The target is a sterol carrier protein from an unclassified Caballeronia.

Target sequence: MTQTPPDHAPIPARAWFQRFAGHLEQDDDFRAHGRWLTARIAYRCDQQTVVMQIDRGIVLDVVEGYSESDYLISGTREQWNVLFEAGWGLVRLYRTGTLTVRADPVRLMQNWKALFFITEAMRHFSGHA

Starting nanobody sequence: QVQLQESGGGLVQPGGSLRLSCAASGSDSIPDLMGWYRQAPGKQRELVAAIIAGGSTNYADSVKGRFTISRDNAKNTVYLQMNSLKPEDTAVYYCTAIDFLRHRQYWGQGTQVTVSS

Here is the predicted structure of the unmutated complex.
């Protein structure tokens, strides 16, 4: 079987992240804690990658295909579906080993609050879909 | 509540070595991210080194090649091995830990490192 029924919450998908970027920029916690964040965040599902480019709290671009990134979150389609179907947050998925995160620990220490509020905004945004 | 206890500071000659320890207690889980900051008199606190629970490490440029951060997960303890110490390394060194799930950053009380002849 080379094809499955359409997924209710396919990720990573450029269109999904474009909508999420709009949500993130309106999120009060991210506005308070992330307005100085400049980062490239890559989200990889199997062989597909989307990069969200943030400059001082503004999502400038959402690009398909891997490019240089400060943070890479990776998993299979099945692992990503746990986030969207079970309502688990990305922090919980990282701690259980369901998704993997590659990051410079110095940058992570400096930006952890902004990044945390991105993951919380993502959990809330994905739950409404 | 996570409590952090530093030890291993002291007086050392230039070129010498010290090993700082930071034991984390009061939590059933290992902190997601731990690291060391330092603050010299009259200066702002600066990040020195950090380690993610999975083992990845990095350092401030001023200490690369001289300092090594490591952790012992069984003891929930983080170490900072400081070699080739310089007078510029004189500072109070603070351990810090971040629990992402609980939105908390914890700090130790600090341990003095003095590099002087």
């Amino acid at each position: 079987m080379t094809q499955t029924p359409p997924d209710h919450a396919p990720i990573p998908a450029r269109a999904w992240f474009q909508r999420f970027a709009g949500h993130l920029e309106q999120d009060d916690d991210f506005r308070a804690h992330g307005r100085w964040l400049t980062a490239r965040i890559a989200y990889r599902c199997d062989q597909q990658t989307v990069v969200m480019q943030i400059d001082r709290g503004i999502v400038l671009d959402v690009v398909e295909g891997y490019s240089e990134s400060d943070y890479l979150i990776s998993g299979t389609r099945e692992q990503w579906n746990v986030l969207f179907e079970a309502g688990w947050g990305l922090v919980r998925l990282y701690r259980t080993g369901t998704l993997t995160v590659r990051a410079d620990p110095v940058r992570l220490m400096q930006n952890w609050k902004a990044l945390f509020f991105i993951t919380e905004a993502m959990r809330h945004f994905s739950g409404h879909a | 509540q996570v409590q952090l206890q530093e030890s291993g500071g002291g007086l050392v000659q230039p070129g010498g070595s010290l090993r700082l320890s930071c034991a984390a207690s009061g939590s059933d889980s290992i902190p997601d991210l731990m690291g060391w900051y330092r603050q010299a008199p009259g200066k702002q606190r600066e990040l020195v080194a950090a380690i993610i629970a999975g083992g990845s490490t990095n350092y401030a440029d001023s200490v690369k090649g001289r300092f090594t951060i490591s952790r012992d997960n069984a003891k929930n303890t983080v170490y900072l091995q400081m070699n080739s110490l310089k007078p510029e390394d004189t500072a109070v060194y603070y351990c810090t830990a971040i629990d992402f799930l609980r939105h908390r950053q914890y700090w130790g009380q600090g341990t003095q490192v003095t590099v002087s002849s």

All structures, and all gains or losses in binding, are computed rather than measured.

## Variant 1: G35I

The binder's Gly35 (numbered sequentially, not by an antibody scheme) lies in CDR1 and grazes the target's Met109. With isoleucine there, the design is predicted to bind far worse. Ile35 adds no real contact, and although new contacts form elsewhere, binder Tyr37 and Leu47 lose Met109 and binder Leu33 loses target Leu108. The added bulk probably shifts how the nanobody sits. The starting design remains the incumbent.

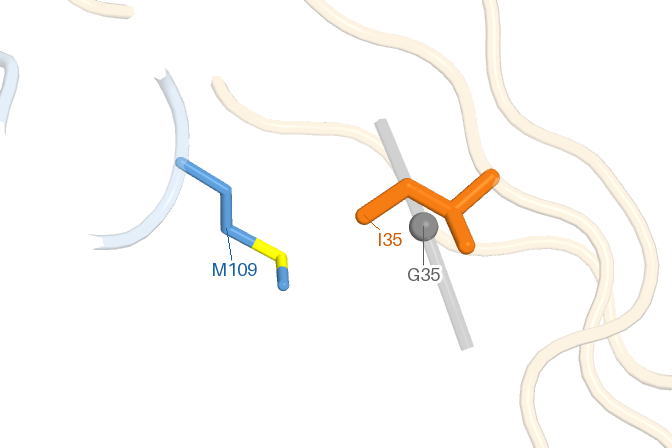
G35I beside target Met109, with the old residue gray, the new one orange and the target blue. In every panel, a dashed line is a polar contact in that particular model; only those that persist from model to model count as bonds in the text.

## Variant 2: D32E+F100K+L101I

In CDR1, Asp32 forms a salt bridge with target Arg95. In CDR3, Phe100 rests against target Val91, Leu108 and Trp112, while Leu101 skims Val91 and Arg95. Computed binding falls sharply, and no reliable complex emerges. Placing a charged lysine in a hydrophobic patch is a plausible cause, though it is not tested alone.

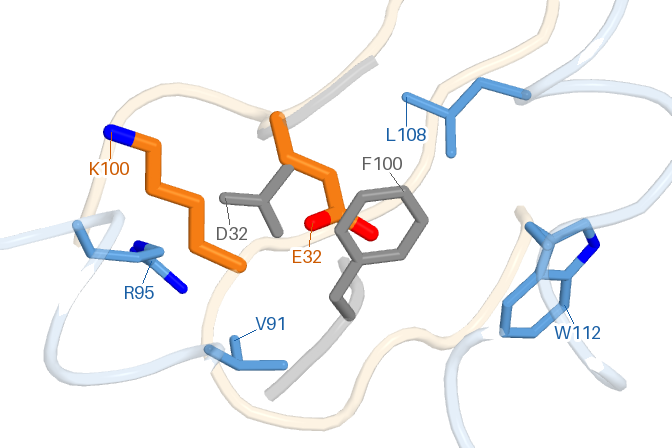
F100K and D32E overlaid on the incumbent's pose, with target Val91, Arg95, Leu108 and Trp112.

## Variant 3: L33Y+S56P+D99Y

CDR1's Leu33 contacts target Pro105, Leu108 and Met109. CDR2's Ser56 only brushes target Ala103 and Pro105, as CDR3's Asp99 does Arg95. These replacements are predicted to diminish binding greatly. Without a dependable pose, the contacts cannot show why.

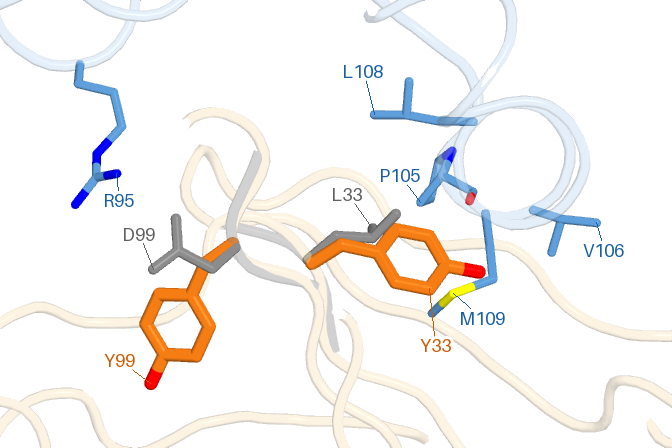
L33Y and D99Y superimposed on the incumbent's pose, near target Arg95, Pro105, Leu108 and Met109.

## Variant 4: I51L+T57S+I98V

Ile51 and Thr57 of CDR2 scarcely reach target Pro105, whereas Ile98 of CDR3 lies against target Met109 and Trp112. This variant is predicted to bind better and becomes the incumbent. The shorter Val98 keeps only Trp112, the CDR2 pair stays peripheral, and binder Asn58 loses target Val106. These contacts do not explain the gain.

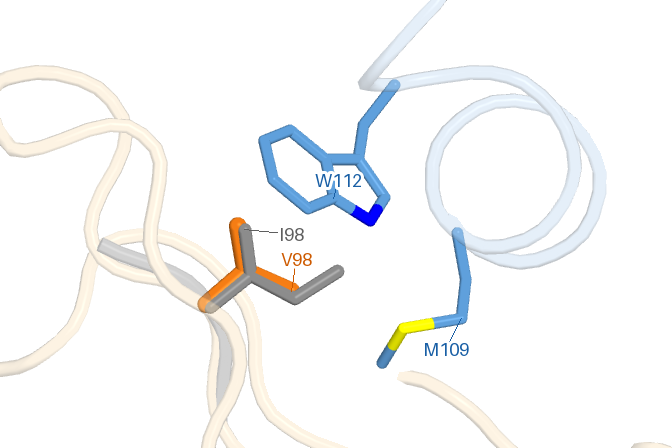
I98V with target Met109 and Trp112.

## Variant 5: Q105F

The binder's Gln105, in CDR3, both leans on target Trp112 and hydrogen-bonds to it. Phenylalanine sends computed binding steeply down, leaving the binder's placement uncertain. Its ring cannot make glutamine's side-chain hydrogen bonds and may also be too bulky here.

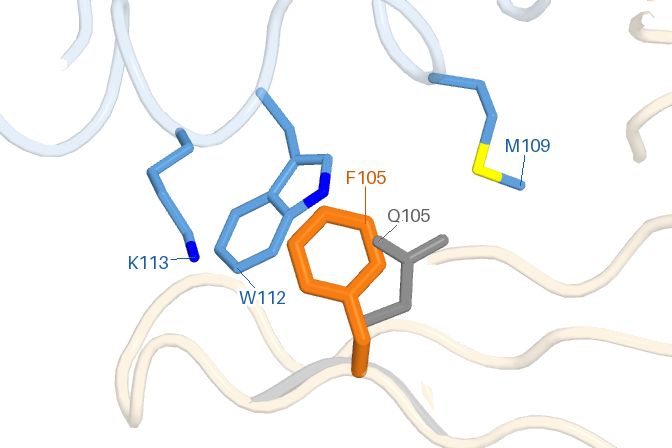
Q105F laid onto the incumbent's pose, with target Met109, Trp112 and Lys113.

## Variant 6: L33Y+V98Y

Binder Leu33 touches target Pro105, Leu108 and Met109, and binder Val98 touches Trp112. Predicted binding is about the same with both tyrosines, so the incumbent stays. Tyr33 trades target Leu108 for Val106, and Tyr98 adds Met109. Other CDR3 contacts appear, but framework Tyr37 and Leu47 lose Met109, so gains and losses may cancel.

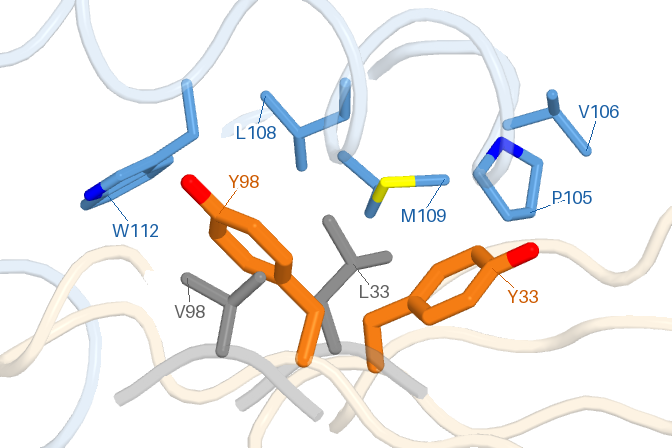
L33Y+V98Y among target Pro105, Val106, Leu108, Met109 and Trp112.

## Variant 7: S57I+F100Q

Binder Ser57 lies at the edge of target Pro105, while binder Phe100 nestles among Val91, Tyr94, Leu108 and Trp112. The pair is predicted to bind much worse, with no trustworthy pose. Both variants with a polar residue at position 100 fare badly, suggesting that this patch needs a hydrophobic partner, although neither isolates the replacement.

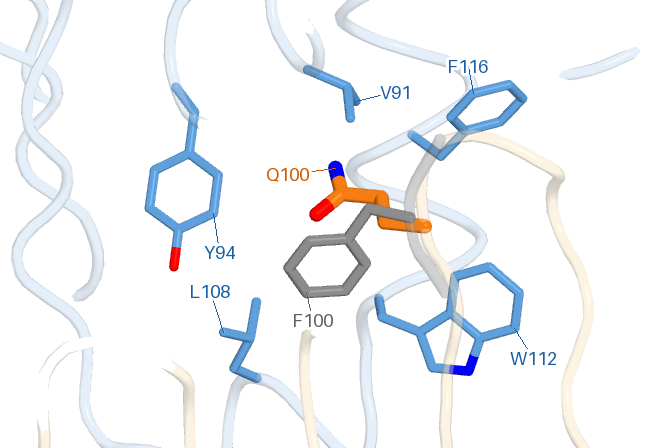
F100Q overlaid on the incumbent's pose, with target Val91, Tyr94, Leu108, Trp112 and Phe116.

## Variant 8: G35D+Y59P+R104Q

Gly35 (CDR1), Tyr59 (CDR2) and Arg104 (CDR3) make only glancing contact with target Met109, Val106 and Trp112, respectively. Computed binding drops a long way, and the complex cannot be modelled with confidence. Aspartate may bury a charge beside Met109, or proline may distort the binder's backbone.

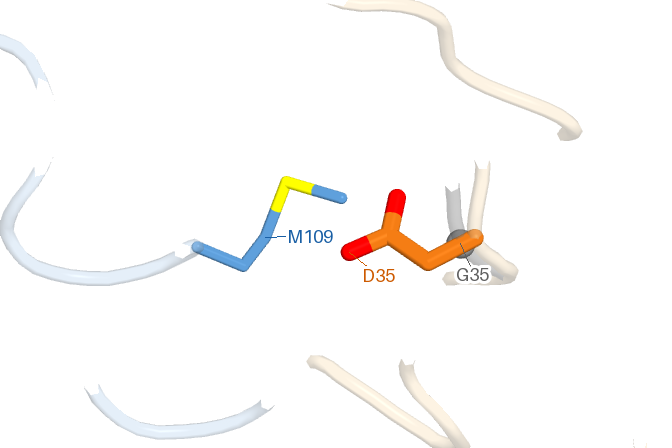
G35D superimposed on the incumbent's pose, beside target Met109.

## Variant 9: H103G

His103, in CDR3, sits against target Phe116. Removing its side chain is predicted to boost binding, and H103G is carried forward. Gly103 makes only faint contact with target Trp112 and Phe116, so the benefit may come from reduced crowding or from a loop shape that glycine permits.

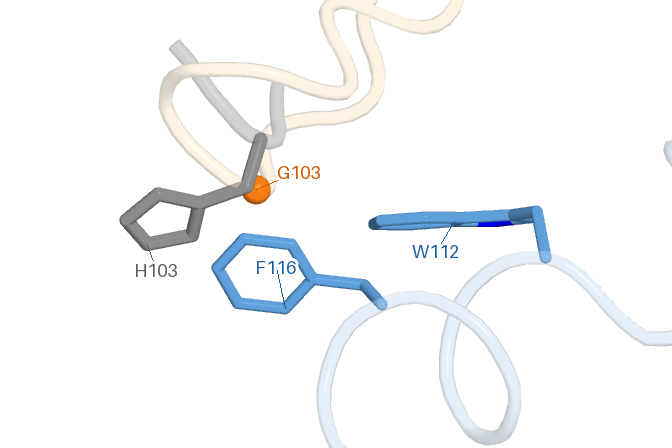
H103G with target Trp112 and Phe116.

## Variant 10: G103R+R104H

Binder Gly103 and Arg104 both graze target Trp112, and the glycine also skims Phe116. Computed binding goes down. Arg103 now lies against Phe116 while binder Phe100 loses that contact, and His104 remains marginal. A large residue at binder position 103 may compete with Phe100 for the same surface.

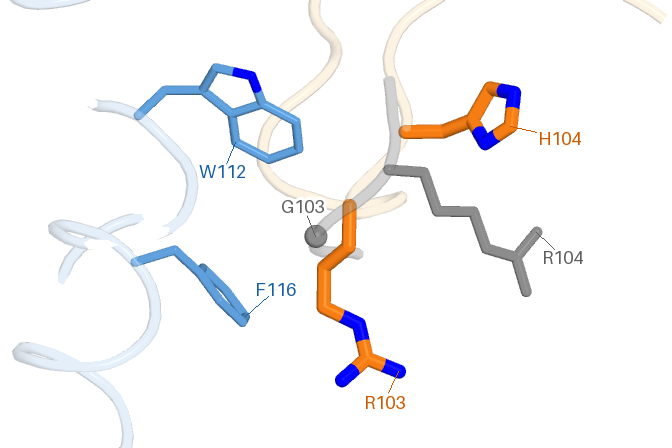
G103R+R104H near target Trp112 and Phe116.

## Variant 11: G35F+A50F

Binder Gly35 just reaches target Met109, and CDR2's Ala50 fits against target Pro105, Val106 and Met109. The two phenylalanines are predicted to diminish binding severely, and no credible pose results. There is probably too little room for the rings, consistent with the losses in every variant that enlarges Gly35.

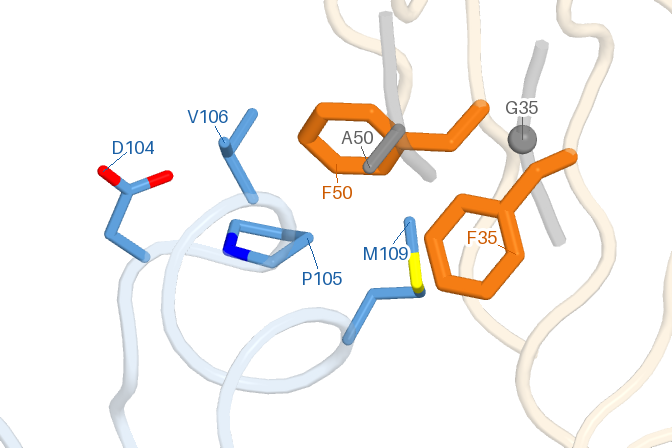
G35F+A50F laid onto the incumbent's pose, with target Asp104, Pro105, Val106 and Met109.

## Variant 12: L51I+N58G+L101D

CDR2's Asn58 hydrogen-bonds to target Asp104 and lies along it, Pro105 and Val106. Binder Leu51 brushes Pro105, and binder Leu101 now rests on target Arg95. The variant is predicted to bind worse. Asp101 gains a salt bridge to Arg95, but Gly58 gives up the hydrogen bond and close packing, and binder Ala50 and Phe100 lose target Val106 and Phe116, respectively. These losses seem to outweigh the new charge pair.

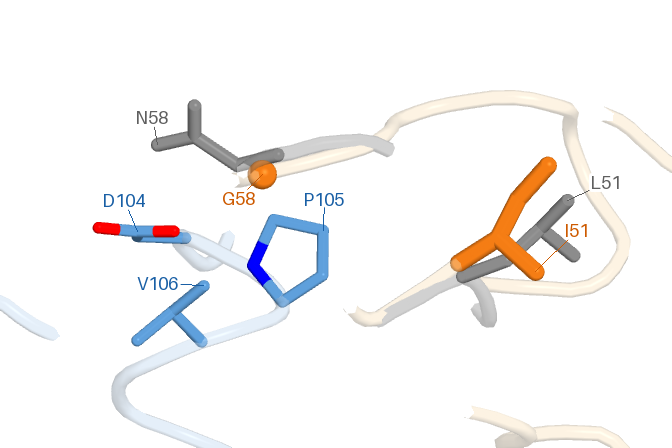
N58G and L51I with target Asp104, Pro105 and Val106.

## Variant 13: D32E+L51R+D99Y

The incumbent's Asp32 and Asp99 both form salt bridges with target Arg95, while its Leu51 is peripheral to Pro105. Replacing them lowers computed binding. Neither Glu32 nor Tyr99 holds a steady contact, and Arg51 adds nothing new. The lost bridges are the likely cause, and keeping a negative charge at position 32 does not preserve its pairing here.

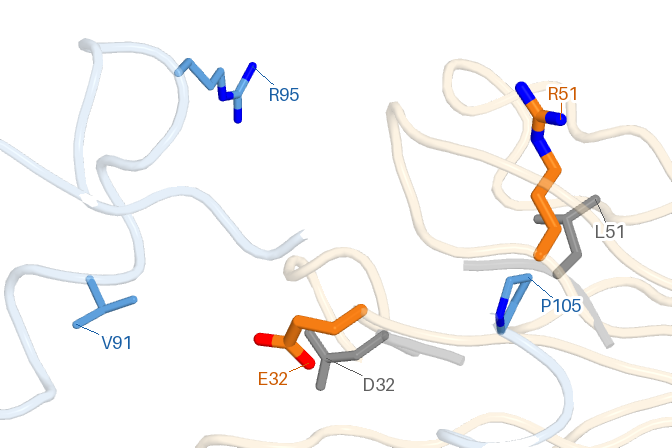
D32E and L51R with target Val91, Arg95 and Pro105.

## Variant 14: N58K+G103Y+R104F

Binder Asn58 supplies the hydrogen bond to target Asp104, while binder Gly103 and Arg104 lightly touch Trp112. This combination is predicted to bind far worse. Lys58 stays against Asp104 without that bond, and Tyr103 moves onto Trp112 as binder Gln105 loses both its packing and its hydrogen bond there. The tyrosine may displace Gln105, though the individual effects cannot be separated.

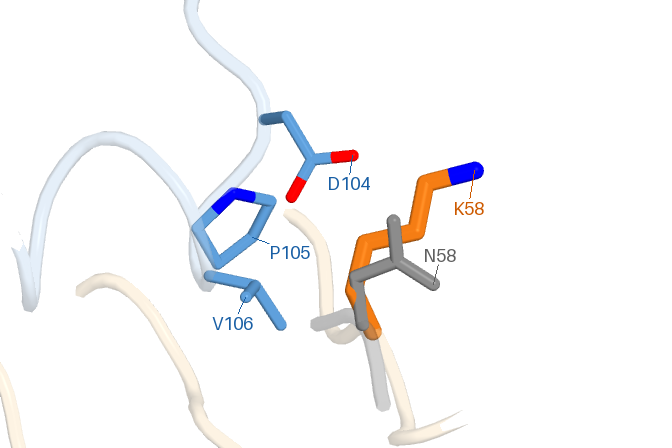
N58K beside target Asp104, Pro105 and Val106.

## Variant 15: P31F+G54R

Neither CDR1's Pro31 nor CDR2's Gly54 has a lasting contact with the target. Computed binding goes up, and both replacements enter the incumbent. Arg54 lies against target Tyr94 and hydrogen-bonds to the backbone of target Arg95. Phe31 has no steady contact, but its neighbor Ile30 gains packing and a backbone hydrogen bond with Arg95. Either replacement could therefore contribute, Arg54 directly or Phe31 by reshaping its loop.

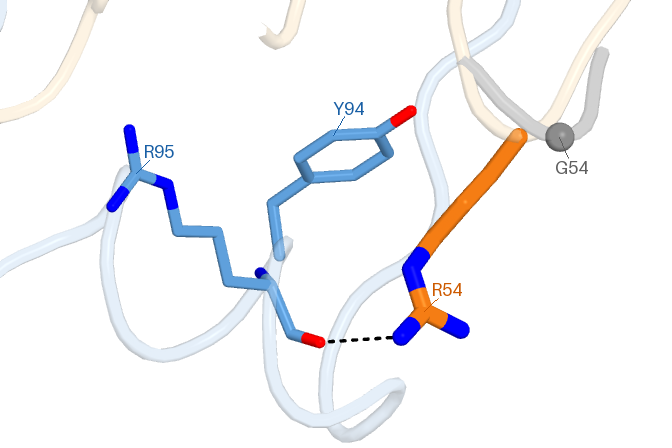
G54R with target Tyr94 and Arg95.

## Variant 16: M34W+R54W

CDR1's Met34 hardly meets target Met109, while binder Arg54 engages Tyr94 and the Arg95 backbone. The tryptophans leave predicted binding essentially unchanged and are not kept. Trp34 stays marginal, and Trp54 retains Tyr94 without the hydrogen bond, hinting that covering this ring matters more than the bond.

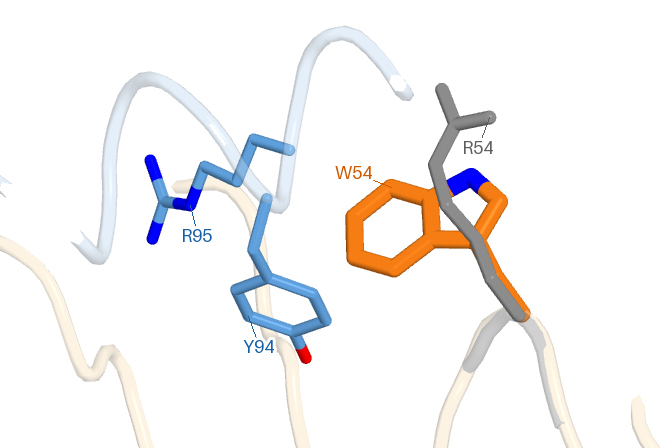
R54W with target Tyr94 and Arg95.

## The final design

The best design is variant 15, which carries P31F+I51L+G54R+T57S+I98V+H103G. It is predicted to bind far better than the starting nanobody, with a confidently modelled interface.

Final sequence: QVQLQESGGGLVQPGGSLRLSCAASGSDSIFDLMGWYRQAPGKQRELVAALIARGSSNYADSVKGRFTISRDNAKNTVYLQMNSLKPEDTAVYYCTAVDFLRGRQYWGQGTQVTVSS

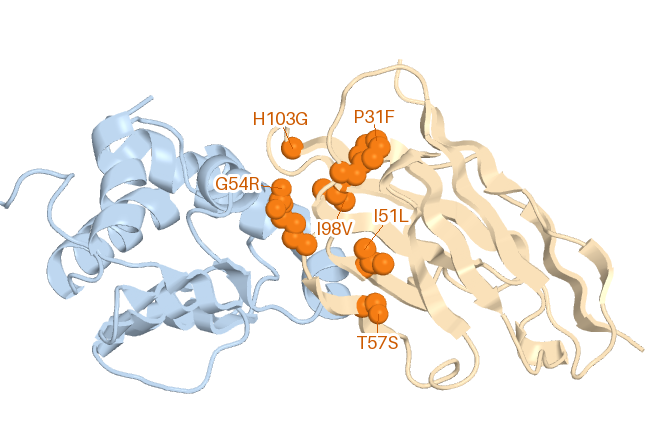
The final complex, with the target pale blue, the binder pale orange and side chains that differ from the start as orange spheres.

The predictions favor hydrophobic cover for this largely helical site. Binder Leu33, Tyr37, Leu47, Ala50, Ile52 and Thr96 surround the target stretch from Pro105 to Met109, while binder Val98 meets Trp112 and the aromatic Phe100 spans target Val91, Trp112, Leu115 and Phe116.

Around this core, they favor specific polar partners on the binder: aspartates at 32 and 99 for target Arg95, asparagine at 58 for target Asp104, and glutamine at 105 for target Trp112. A large side chain at 54 can reach target Tyr94, whereas binder positions 35, 50 and 103 appear best kept small. The predictions disfavor bulk at those small positions, a polar residue at 100 and the loss of the polar partners, although only G35I, Q105F and H103G are tested alone.